The target is a hydrogenase expression/formation protein from Pseudomonadota, with the sequence: MTQPLAPDLDRLAQLLLRLGDQHSLPTLTEDVADLFAIEADDTTMVLLVDDPKRAPEVWDVAVVLPEVLATLRNPPISAVADLAASRALAARYDIRRFPSLLFRRGAEFVGTIEGMRDWDSFGPAIDRMRQSPVQRAPGIGIPVRASTPDSCGGSPA

The starting design is a helical minibinder of 80 residues, with the sequence: PSSEELLRREREFIAKYRYALKAMRRSAGGPPSEFLAVAREILASLDDPEQRERFIGGMLSYAETMGQLGLRAAFLEVVQ

Modelled complex:
């Protein structure tokens, strides 16, 4: 008879605000997520999240990730995706486990770190992604029917 | 226009968009003049009204998300 689910989403929103406010990890909405990657000349890293009821490790990574990034001499340009953006990006790259780290270089896919590894190897794994080549997996070319996300404020002409 | 032509136009639009976003980053914390010059040039080159609307809306959203409120305000005055 209990309806316990709404408080976890409120806490997720508070956590995302804290990451932006205290750790310089902006929260990307669906309309901004691709612009973030397109703007960068270097590797970006975006934390993908899910409902904490389904992915309780989201709490752990949100605490650990800023500390790991602080230990790197040259951390990637980093952000966190809100719930909608996380779901959209995960669908695009066939990411099924949350939390995950998505690495892109511009619009090109580099790799992912899905799930949480041992703490001691987390930083080196992130650091190696900055040196990894793009891994072009999808399709024969740019999807013909793909449009920009609705969050970019328009439909195709 | 053909489907191939529409895709080509979209790719060109994204390239211009990226160029403006990079100009915004270079202007962060400084005068807006380089960014605004690039933004005006791109707006003048966009003959499709829907692309113009997407560019304007996206630049405002991105500037806000990245905390570039001075550049956002300056850009808004240019497009009004």
């Amino acid at each position: 008879m209990t309806q316990p689910l709404a408080p976890d989403l409120d806490r997720l929103a508070q956590l995302l605000l804290r990451l932006g406010d205290q750790h310089s990890l902006p929260t990307l909405t669906e309309d901004v997520a691709d612009l973030f990657a397109i703007e960068a000349d270097d590797t970006t890293m975006v934390l993908l999240v899910d409902d904490p009821k389904r992915a309780p490790e989201v709490w752990d990574v949100a605490v650990v990730l800023p500390e790991v990034l602080a230990t790197l001499r040259n951390p990637p340009i980093s952000a966190v995706a809100d719930l909608a953006a996380s779901r959209a990006l995960a669908a695009r790259y066939d990411i099924r486990r949350f939390p995950s780290l998505l690495f892109r270089r511009g619009a090109e896919f580099v790799g992912t770190i899905e799930g949480m590894r041992d703490w001691d190897s987390f930083g080196p794994a992130i650091d190696r992604m900055r040196q990894s080549p793009v891994q072009r997996a999808p399709g024969i070319g740019i999807p013909v029917r793909a449009s920009t996300p609705d969050s970019c404020g328009g439909s195709p002409a | 226009p053909s489907s191939e032509e529409l895709l080509r136009r979209e790719r060109e639009f994204i390239a211009k968009y990226r160029y403006a976003l990079k100009a915004m980053r270079r202007s962060a914390g400084g005068p807006p003049s380089e960014f605004l010059a690039v933004a005006r040039e791109i707006l003048a080159s966009l003959d499709d009204p829907e692309q113009r609307e997407r560019f304007i809306g996206g630049m405002l959203s991105y500037a806000e998300t990245m905390g570039q409120l001075g550049l956002r305000a300056a850009f808004l005055e240019v497009v009004q």

The site centres on a helical stretch of the target that carries four nonpolar residues, Val32, Leu35, Phe36 and Ile38, together with the acidic Glu39. Loops add Thr27, Leu28, Ala40, Asp41 and Ala107, so a binder meets a hydrophobic patch with a negatively charged edge. All structures and binding outcomes described here are computed predictions, not measurements. Each step makes one mutation in the baseline, the best design so far, and is compared with it. The first baseline is the starting design, which cannot be placed on the target with confidence.

## Step 1: R11M

R11M, in the binder's first helix, is predicted to weaken binding. It exchanges a positively charged arginine for a flexible, nonpolar methionine. Neither design has a dependable position on the target, so the loss cannot be traced to a contact, and Arg11 stays.

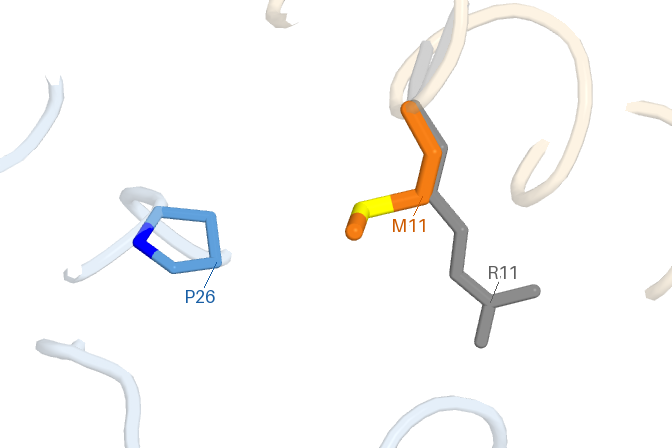
R11M near target Pro26, with the old binder laid onto the new pose, the old side chain in gray, the new one in orange and the target in blue. Each close-up shows one of several predicted models, with close polar atoms joined by dashes; the text goes by what most predictions agree on, which may be fewer bonds.

## Step 2: E53N

Predicted affinity is lower with E53N, in the binder's third helix. Asparagine removes a negative charge and shortens the side chain by one carbon. The docking is uncertain both before and after, which leaves no interface explanation, and the mutation is dropped.

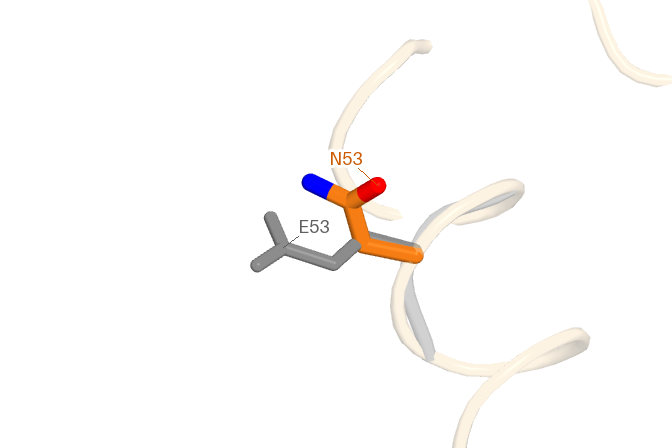
E53N, with the old binder superposed on the new pose and no target residue near enough to draw.

## Step 3: Y62V

Y62V also lowers predicted affinity. A large aromatic side chain in the third helix gives way to a small, β-branched one, which offers less surface for packing and is generally less suited to a helix. Either property might matter, but without a reliable complex for either design this remains conjecture. The binder keeps Tyr62.

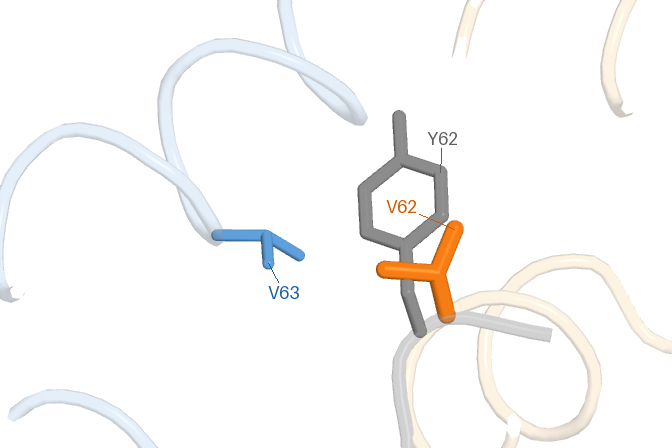
Y62V beside target Val63, with the old binder laid onto the new pose.

## Step 4: E50T

With E50T, binding is predicted to be weaker than in the starting design. The mutation replaces a long, acidic side chain early in the third helix with a short, neutral one. The binder's placement remains unresolved, so contacts cannot account for the difference, and Glu50 is retained.

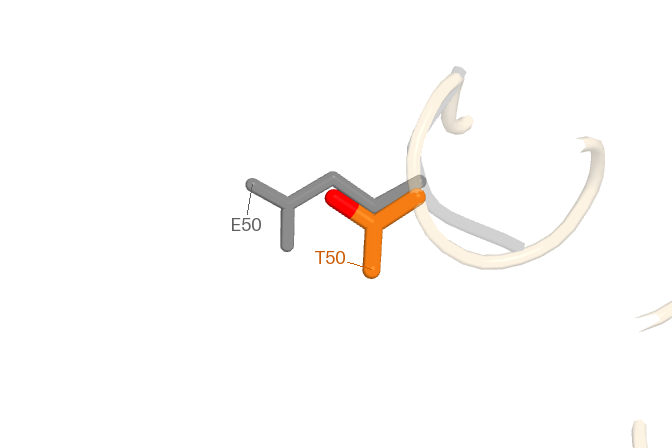
E50T, with the old binder overlaid on the new pose and no target residue within drawing range.

## Step 5: E53T

E53T leaves predicted affinity about the same, and the baseline stands. Again, neither design docks convincingly. Threonine removes the same charge as asparagine does in step 2, which suggests that loss of charge alone does not explain the earlier decline.

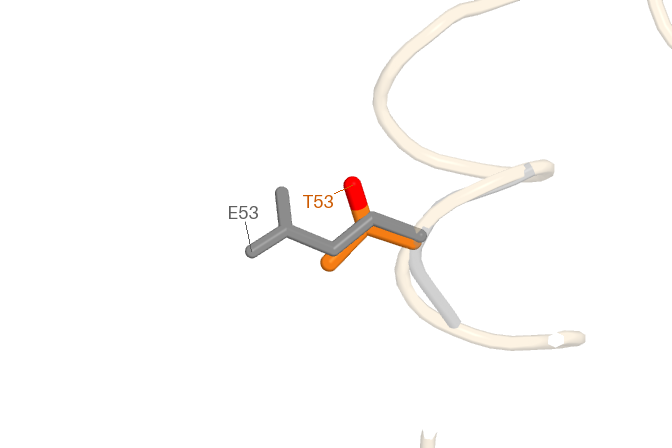
E53T, with the old binder laid onto the new pose and the target too distant to appear.

## Step 6: L21N

The first-helix mutation L21N is predicted to weaken binding and is not kept. It replaces a hydrophobic, helix-favoring leucine with a small polar amide. Lost nonpolar surface or a less stable helix could be responsible, although neither complex is defined well enough to say.

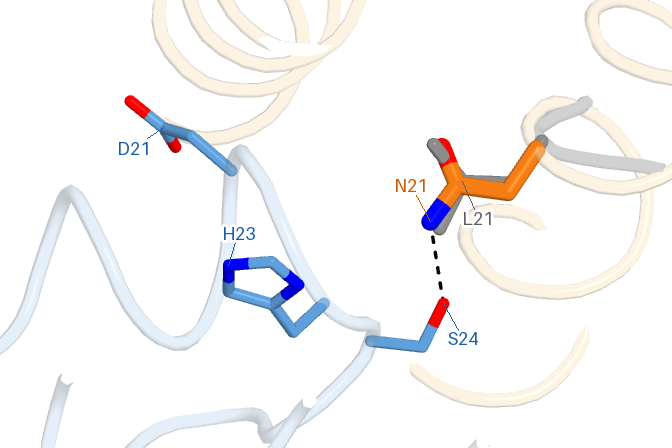
L21N near target Asp21, His23 and Ser24, with the old binder superposed on the new pose.

## Step 7: L7E

L7E is predicted to strengthen binding greatly, and this variant becomes the baseline. The binder now takes up a credible position on the target. In its first helix, Tyr17 rests against target Leu35, while Arg18 and Lys22 both form salt bridges with target Asp41. In its third helix, Thr65 and Met66 meet nonpolar target residues.

Glu7 itself, near the start of the first helix, makes no consistent contact with the target, so its effect is probably indirect. A glutamate here might stabilize the helix, perhaps by pairing with the binder's Arg11 one turn away, or removing the leucine might eliminate a sticky spot that encourages competing orientations. The contacts do not distinguish these possibilities.

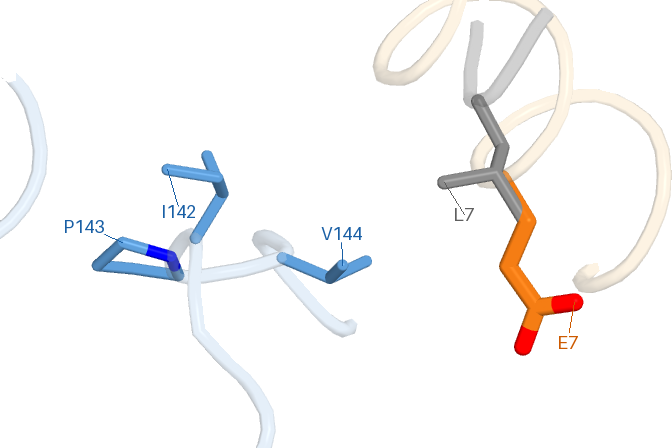
L7E, shown with target Ile142, Pro143 and Val144.

## Step 8: S61N

Predicted affinity falls sharply with S61N. In the baseline, Ser61 of the third helix only grazes target Asp31 and Val32, and with asparagine in its place the binder no longer has a well-defined position. Such a light contact is unlikely to supply much binding energy. More plausibly, the larger amide fits poorly at this margin of the interface or disturbs the helix.

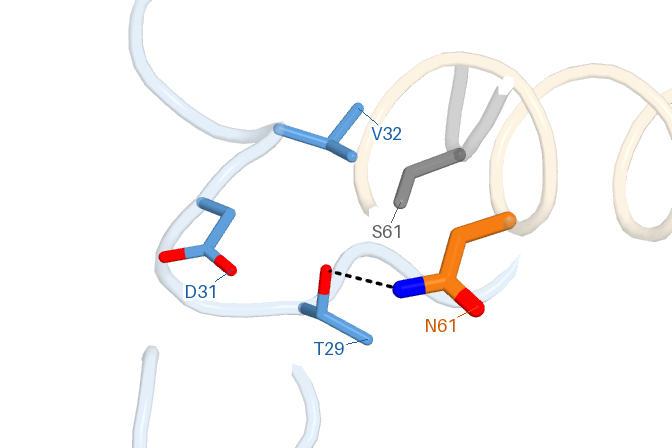
S61N beside target Thr29, Asp31 and Val32.

## Step 9: S61P

S61P is likewise predicted to weaken binding by a wide margin. The glancing contact with target Asp31 and Val32 again gives way to an uncertain complex. Proline lacks the backbone NH needed for helical hydrogen bonding, so it may distort the segment that presents the binder's Thr65 and Met66 to the target. Ser61 remains in the baseline.

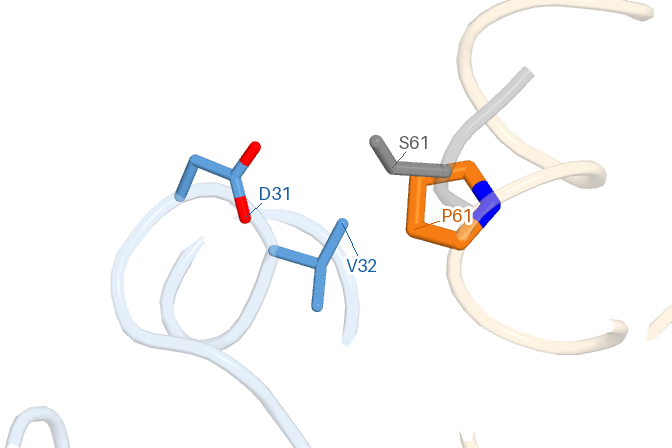
S61P next to target Asp31 and Val32.

## Step 10: R18A

R18A gives a much lower predicted affinity and is discarded. Arg18, in the first helix, does three jobs in the baseline: it hydrogen-bonds to the backbone of target Ile38, lies against that same residue, and forms a salt bridge with target Asp41. Arginine suits this boundary between nonpolar and acidic surface because it has a long hydrocarbon stem and a charged tip. Alanine has neither the reach nor the charge, which probably explains why the variant cannot be placed reliably.

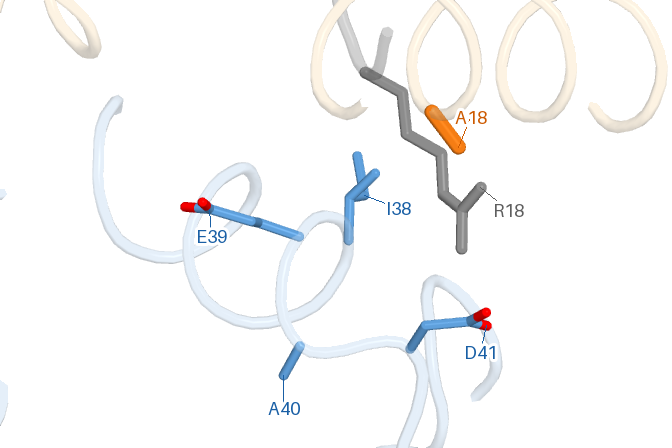
R18A opposite target Ile38, Glu39, Ala40 and Asp41.

## Step 11: K22Q

A large drop in predicted affinity follows K22Q. One helical turn beyond Arg18, the binder's Lys22 donates a hydrogen bond to the backbone of target Glu39 and pairs with the carboxylate of target Asp41. Glutamine can donate hydrogen bonds but cannot form a salt bridge, and the variant has no clear binding mode. Positive charge appears to be part of what this position requires.

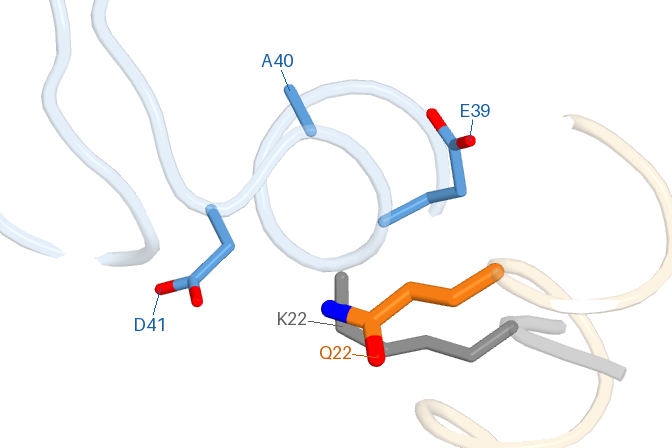
K22Q facing target Glu39, Ala40 and Asp41.

## Step 12: K22R

K22R, too, is predicted to weaken binding substantially. Arg22 preserves the salt bridge with target Asp41 and the hydrogen bond to the backbone of Glu39. It also reaches the backbone of target Ala40 and presses against Glu39 and Asp41. Elsewhere, however, the binder's Arg18 loses its salt bridge with Asp41, and its Met66 loses contact with target Pro26.

The bulkier guanidinium group may crowd Arg18 away from their shared partner and shift the binder. Extra contacts at the mutated residue can thus accompany a poorer interface overall, and Lys22 is retained.

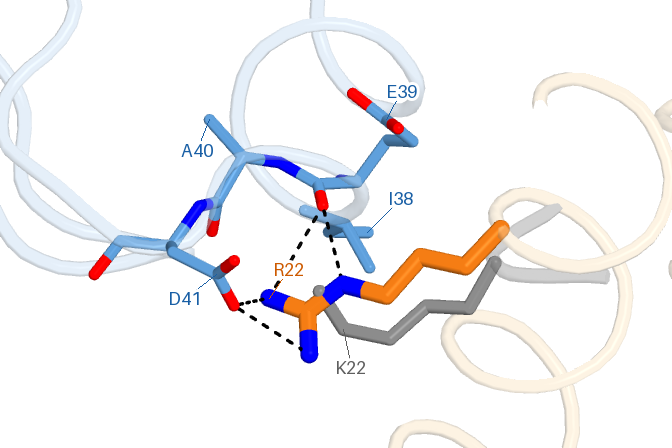
K22R with target Ile38, Glu39, Ala40 and Asp41.

## Step 13: E50D

Predicted affinity is far lower with E50D, so the baseline keeps Glu50. The mutation preserves the charge and removes only one methylene group, and neither residue is in regular contact with the target. The contacts therefore do not explain the result. Aspartate, like the threonine of step 4, is generally less favorable within a helix than glutamate, so an effect on the binder's own structure is possible.

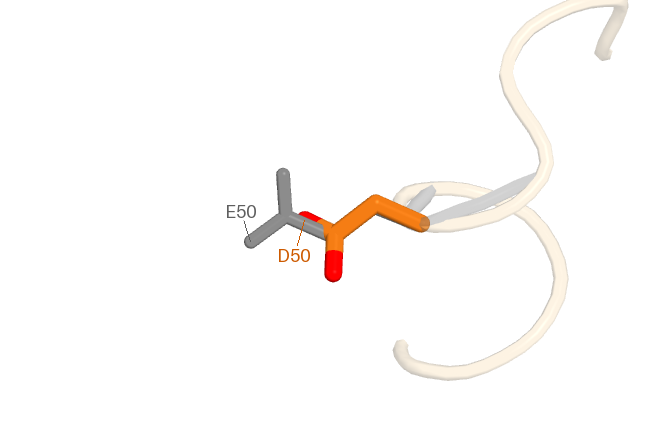
E50D, with the old binder laid onto the new pose and no target residue close enough to show.

## Step 14: M66E

M66E is predicted to weaken binding severely and is rejected. Met66, in the binder's third helix, nestles against target Pro26 and Phe36, two nonpolar rings to which a flexible methionine can adapt. Glutamate is of similar length, but it would bring a carboxylate against side chains that offer no compensating charge. That cost is a likely reason why the variant's docking becomes uncertain.

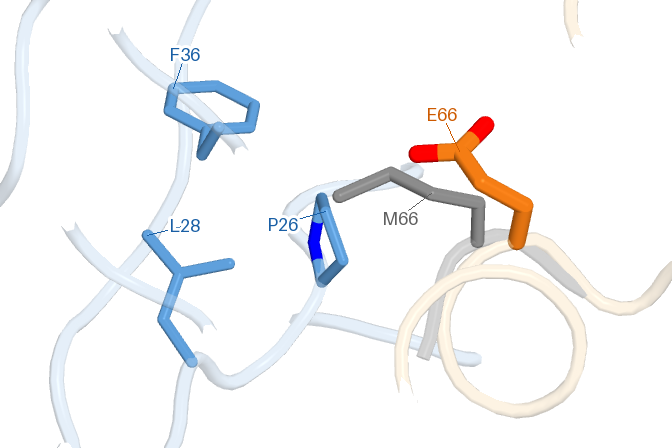
M66E near target Pro26, Leu28 and Phe36, with the variant laid onto the earlier design's pose.

## Step 15: T65V

T65V lowers predicted affinity steeply. The binder's Thr65 sits against target Leu28 and Val32, whereas the valine variant has no trustworthy placement. Valine has nearly the same shape as threonine, with a methyl in place of the hydroxyl, and would seem well matched to these nonpolar neighbors. The contacts offer no clear reason for the loss, and Thr65 stays.

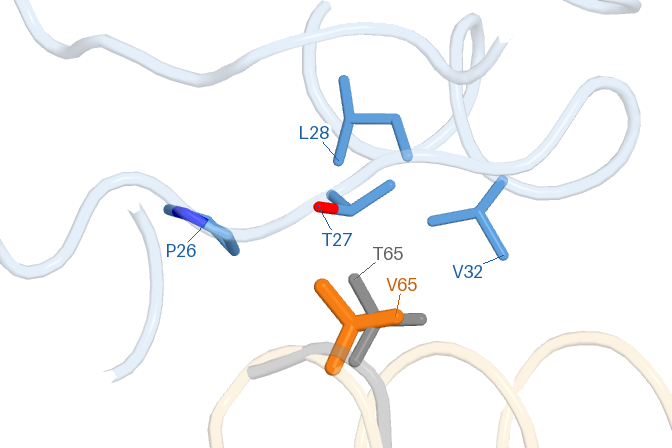
T65V near target Pro26, Thr27, Leu28 and Val32, with the variant superposed on the earlier design's pose.

## Step 16: Y17Q

Predicted affinity is higher with Y17Q, which joins L7E in the baseline. Both the old tyrosine and the new glutamine, in the first helix, lie against target Leu35, so this contact does not require an aromatic ring. The binder's Arg25 stops packing closely against target Glu39, although the two form a salt bridge in the new complex. The slimmer, helix-compatible glutamine may fit more easily beside Leu35, but it makes no new contact that would establish the cause of the gain.

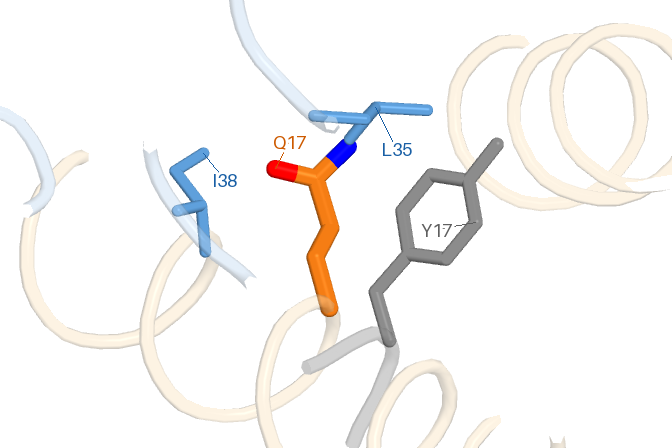
Y17Q beside target Leu35 and Ile38.

## Step 17: Q17R

Q17R is predicted to make binding much weaker, and Gln17 is kept. Where glutamine rests on target Leu35, arginine leaves the whole complex poorly defined. Its greater length and its charge may be hard to accommodate next to this nonpolar residue. Although the site has an acidic edge, the value of a positive side chain seems to depend on exactly where it sits.

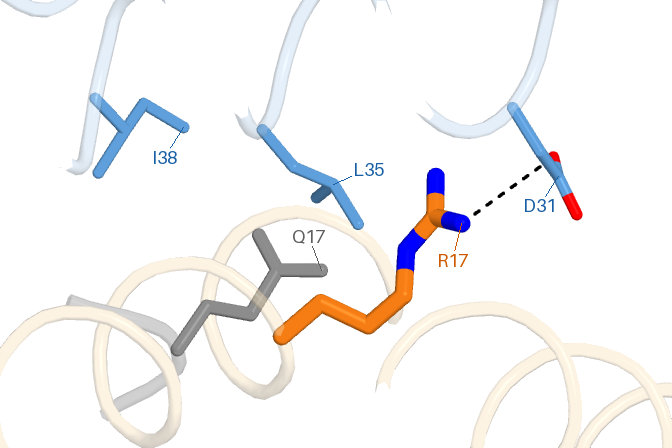
Q17R with target Asp31, Leu35 and Ile38.

## Step 18: T65I

With T65I, predicted affinity is essentially unchanged, and the mutation is not carried forward. Isoleucine contacts target Val32, as threonine does in the baseline, while the binder shifts on the target. The threonine hydroxyl is therefore apparently dispensable here. The contrast with valine in step 15 could reflect isoleucine's extra carbon, the shifted pose or the presence of Gln17, and these variants do not separate the three.

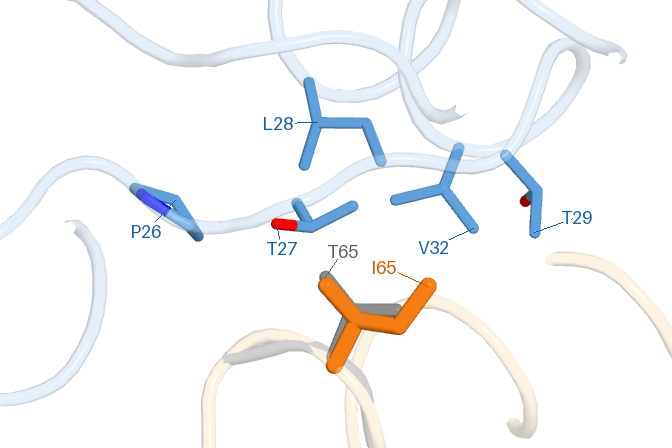
T65I near target Pro26, Thr27, Leu28, Thr29 and Val32, with the old binder laid onto the new pose.

## The resulting design and the target's preferences

The best design in the series is L7E+Y17Q, whose predicted affinity is far higher than that of the start. Its sequence is: PSSEELERREREFIAKQRYALKAMRRSAGGPPSEFLAVAREILASLDDPEQRERFIGGMLSYAETMGQLGLRAAFLEVVQ

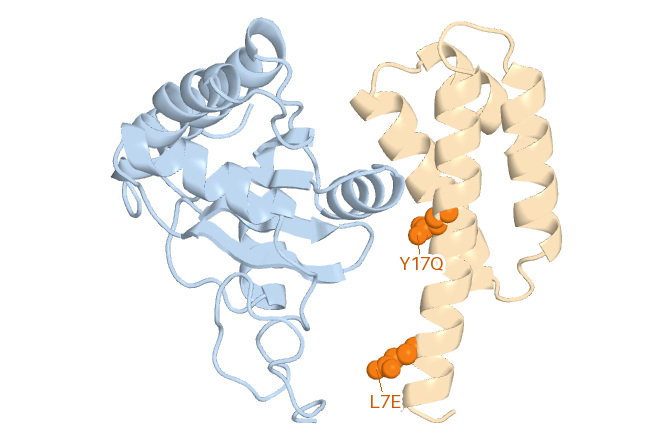
The whole final complex, with the target in pale blue, the binder in pale orange and the side chains changed by L7E+Y17Q as orange spheres.

This design has a confidently modelled interface built from two helices. Along the first, Ile14 meets target Ile38, Gln17 meets target Leu35, and Leu21 spans target Leu35 and Glu39. The same helix supplies the salt bridges, from Arg18 to target Asp41, from Lys22 to target Glu39 and Asp41, and from Arg25 to target Glu39. Along the third helix, Tyr62 lies against target Leu35 and Glu39, Thr65 against target Val32, and Met66 against target Phe36.

The predictions favor a binder that covers the hydrophobic patch and meets its acidic edge with precisely placed positive charges. Arginine at position 18 and lysine at 22 each combine a salt bridge with a hydrogen bond to the target backbone, and even arginine is a poor substitute at 22. Position 66 favors nonpolar methionine over glutamate, position 17 favors neutral glutamine over tyrosine or arginine, and position 65 accepts threonine or, alongside Gln17, isoleucine. The bulky Leu21 and Tyr62 appear worth keeping, although they are varied only in the starting design, while the roles of Ile14 and Arg25 rest on modelled contacts alone.

Outside the main contacts, the predictions favor glutamate at binder positions 7 and 50 and a small serine at 61. They argue against asparagine or proline at 61, against charges aimed at the nonpolar patch, and against assuming that conservative exchanges such as K22R, E50D or T65V are harmless.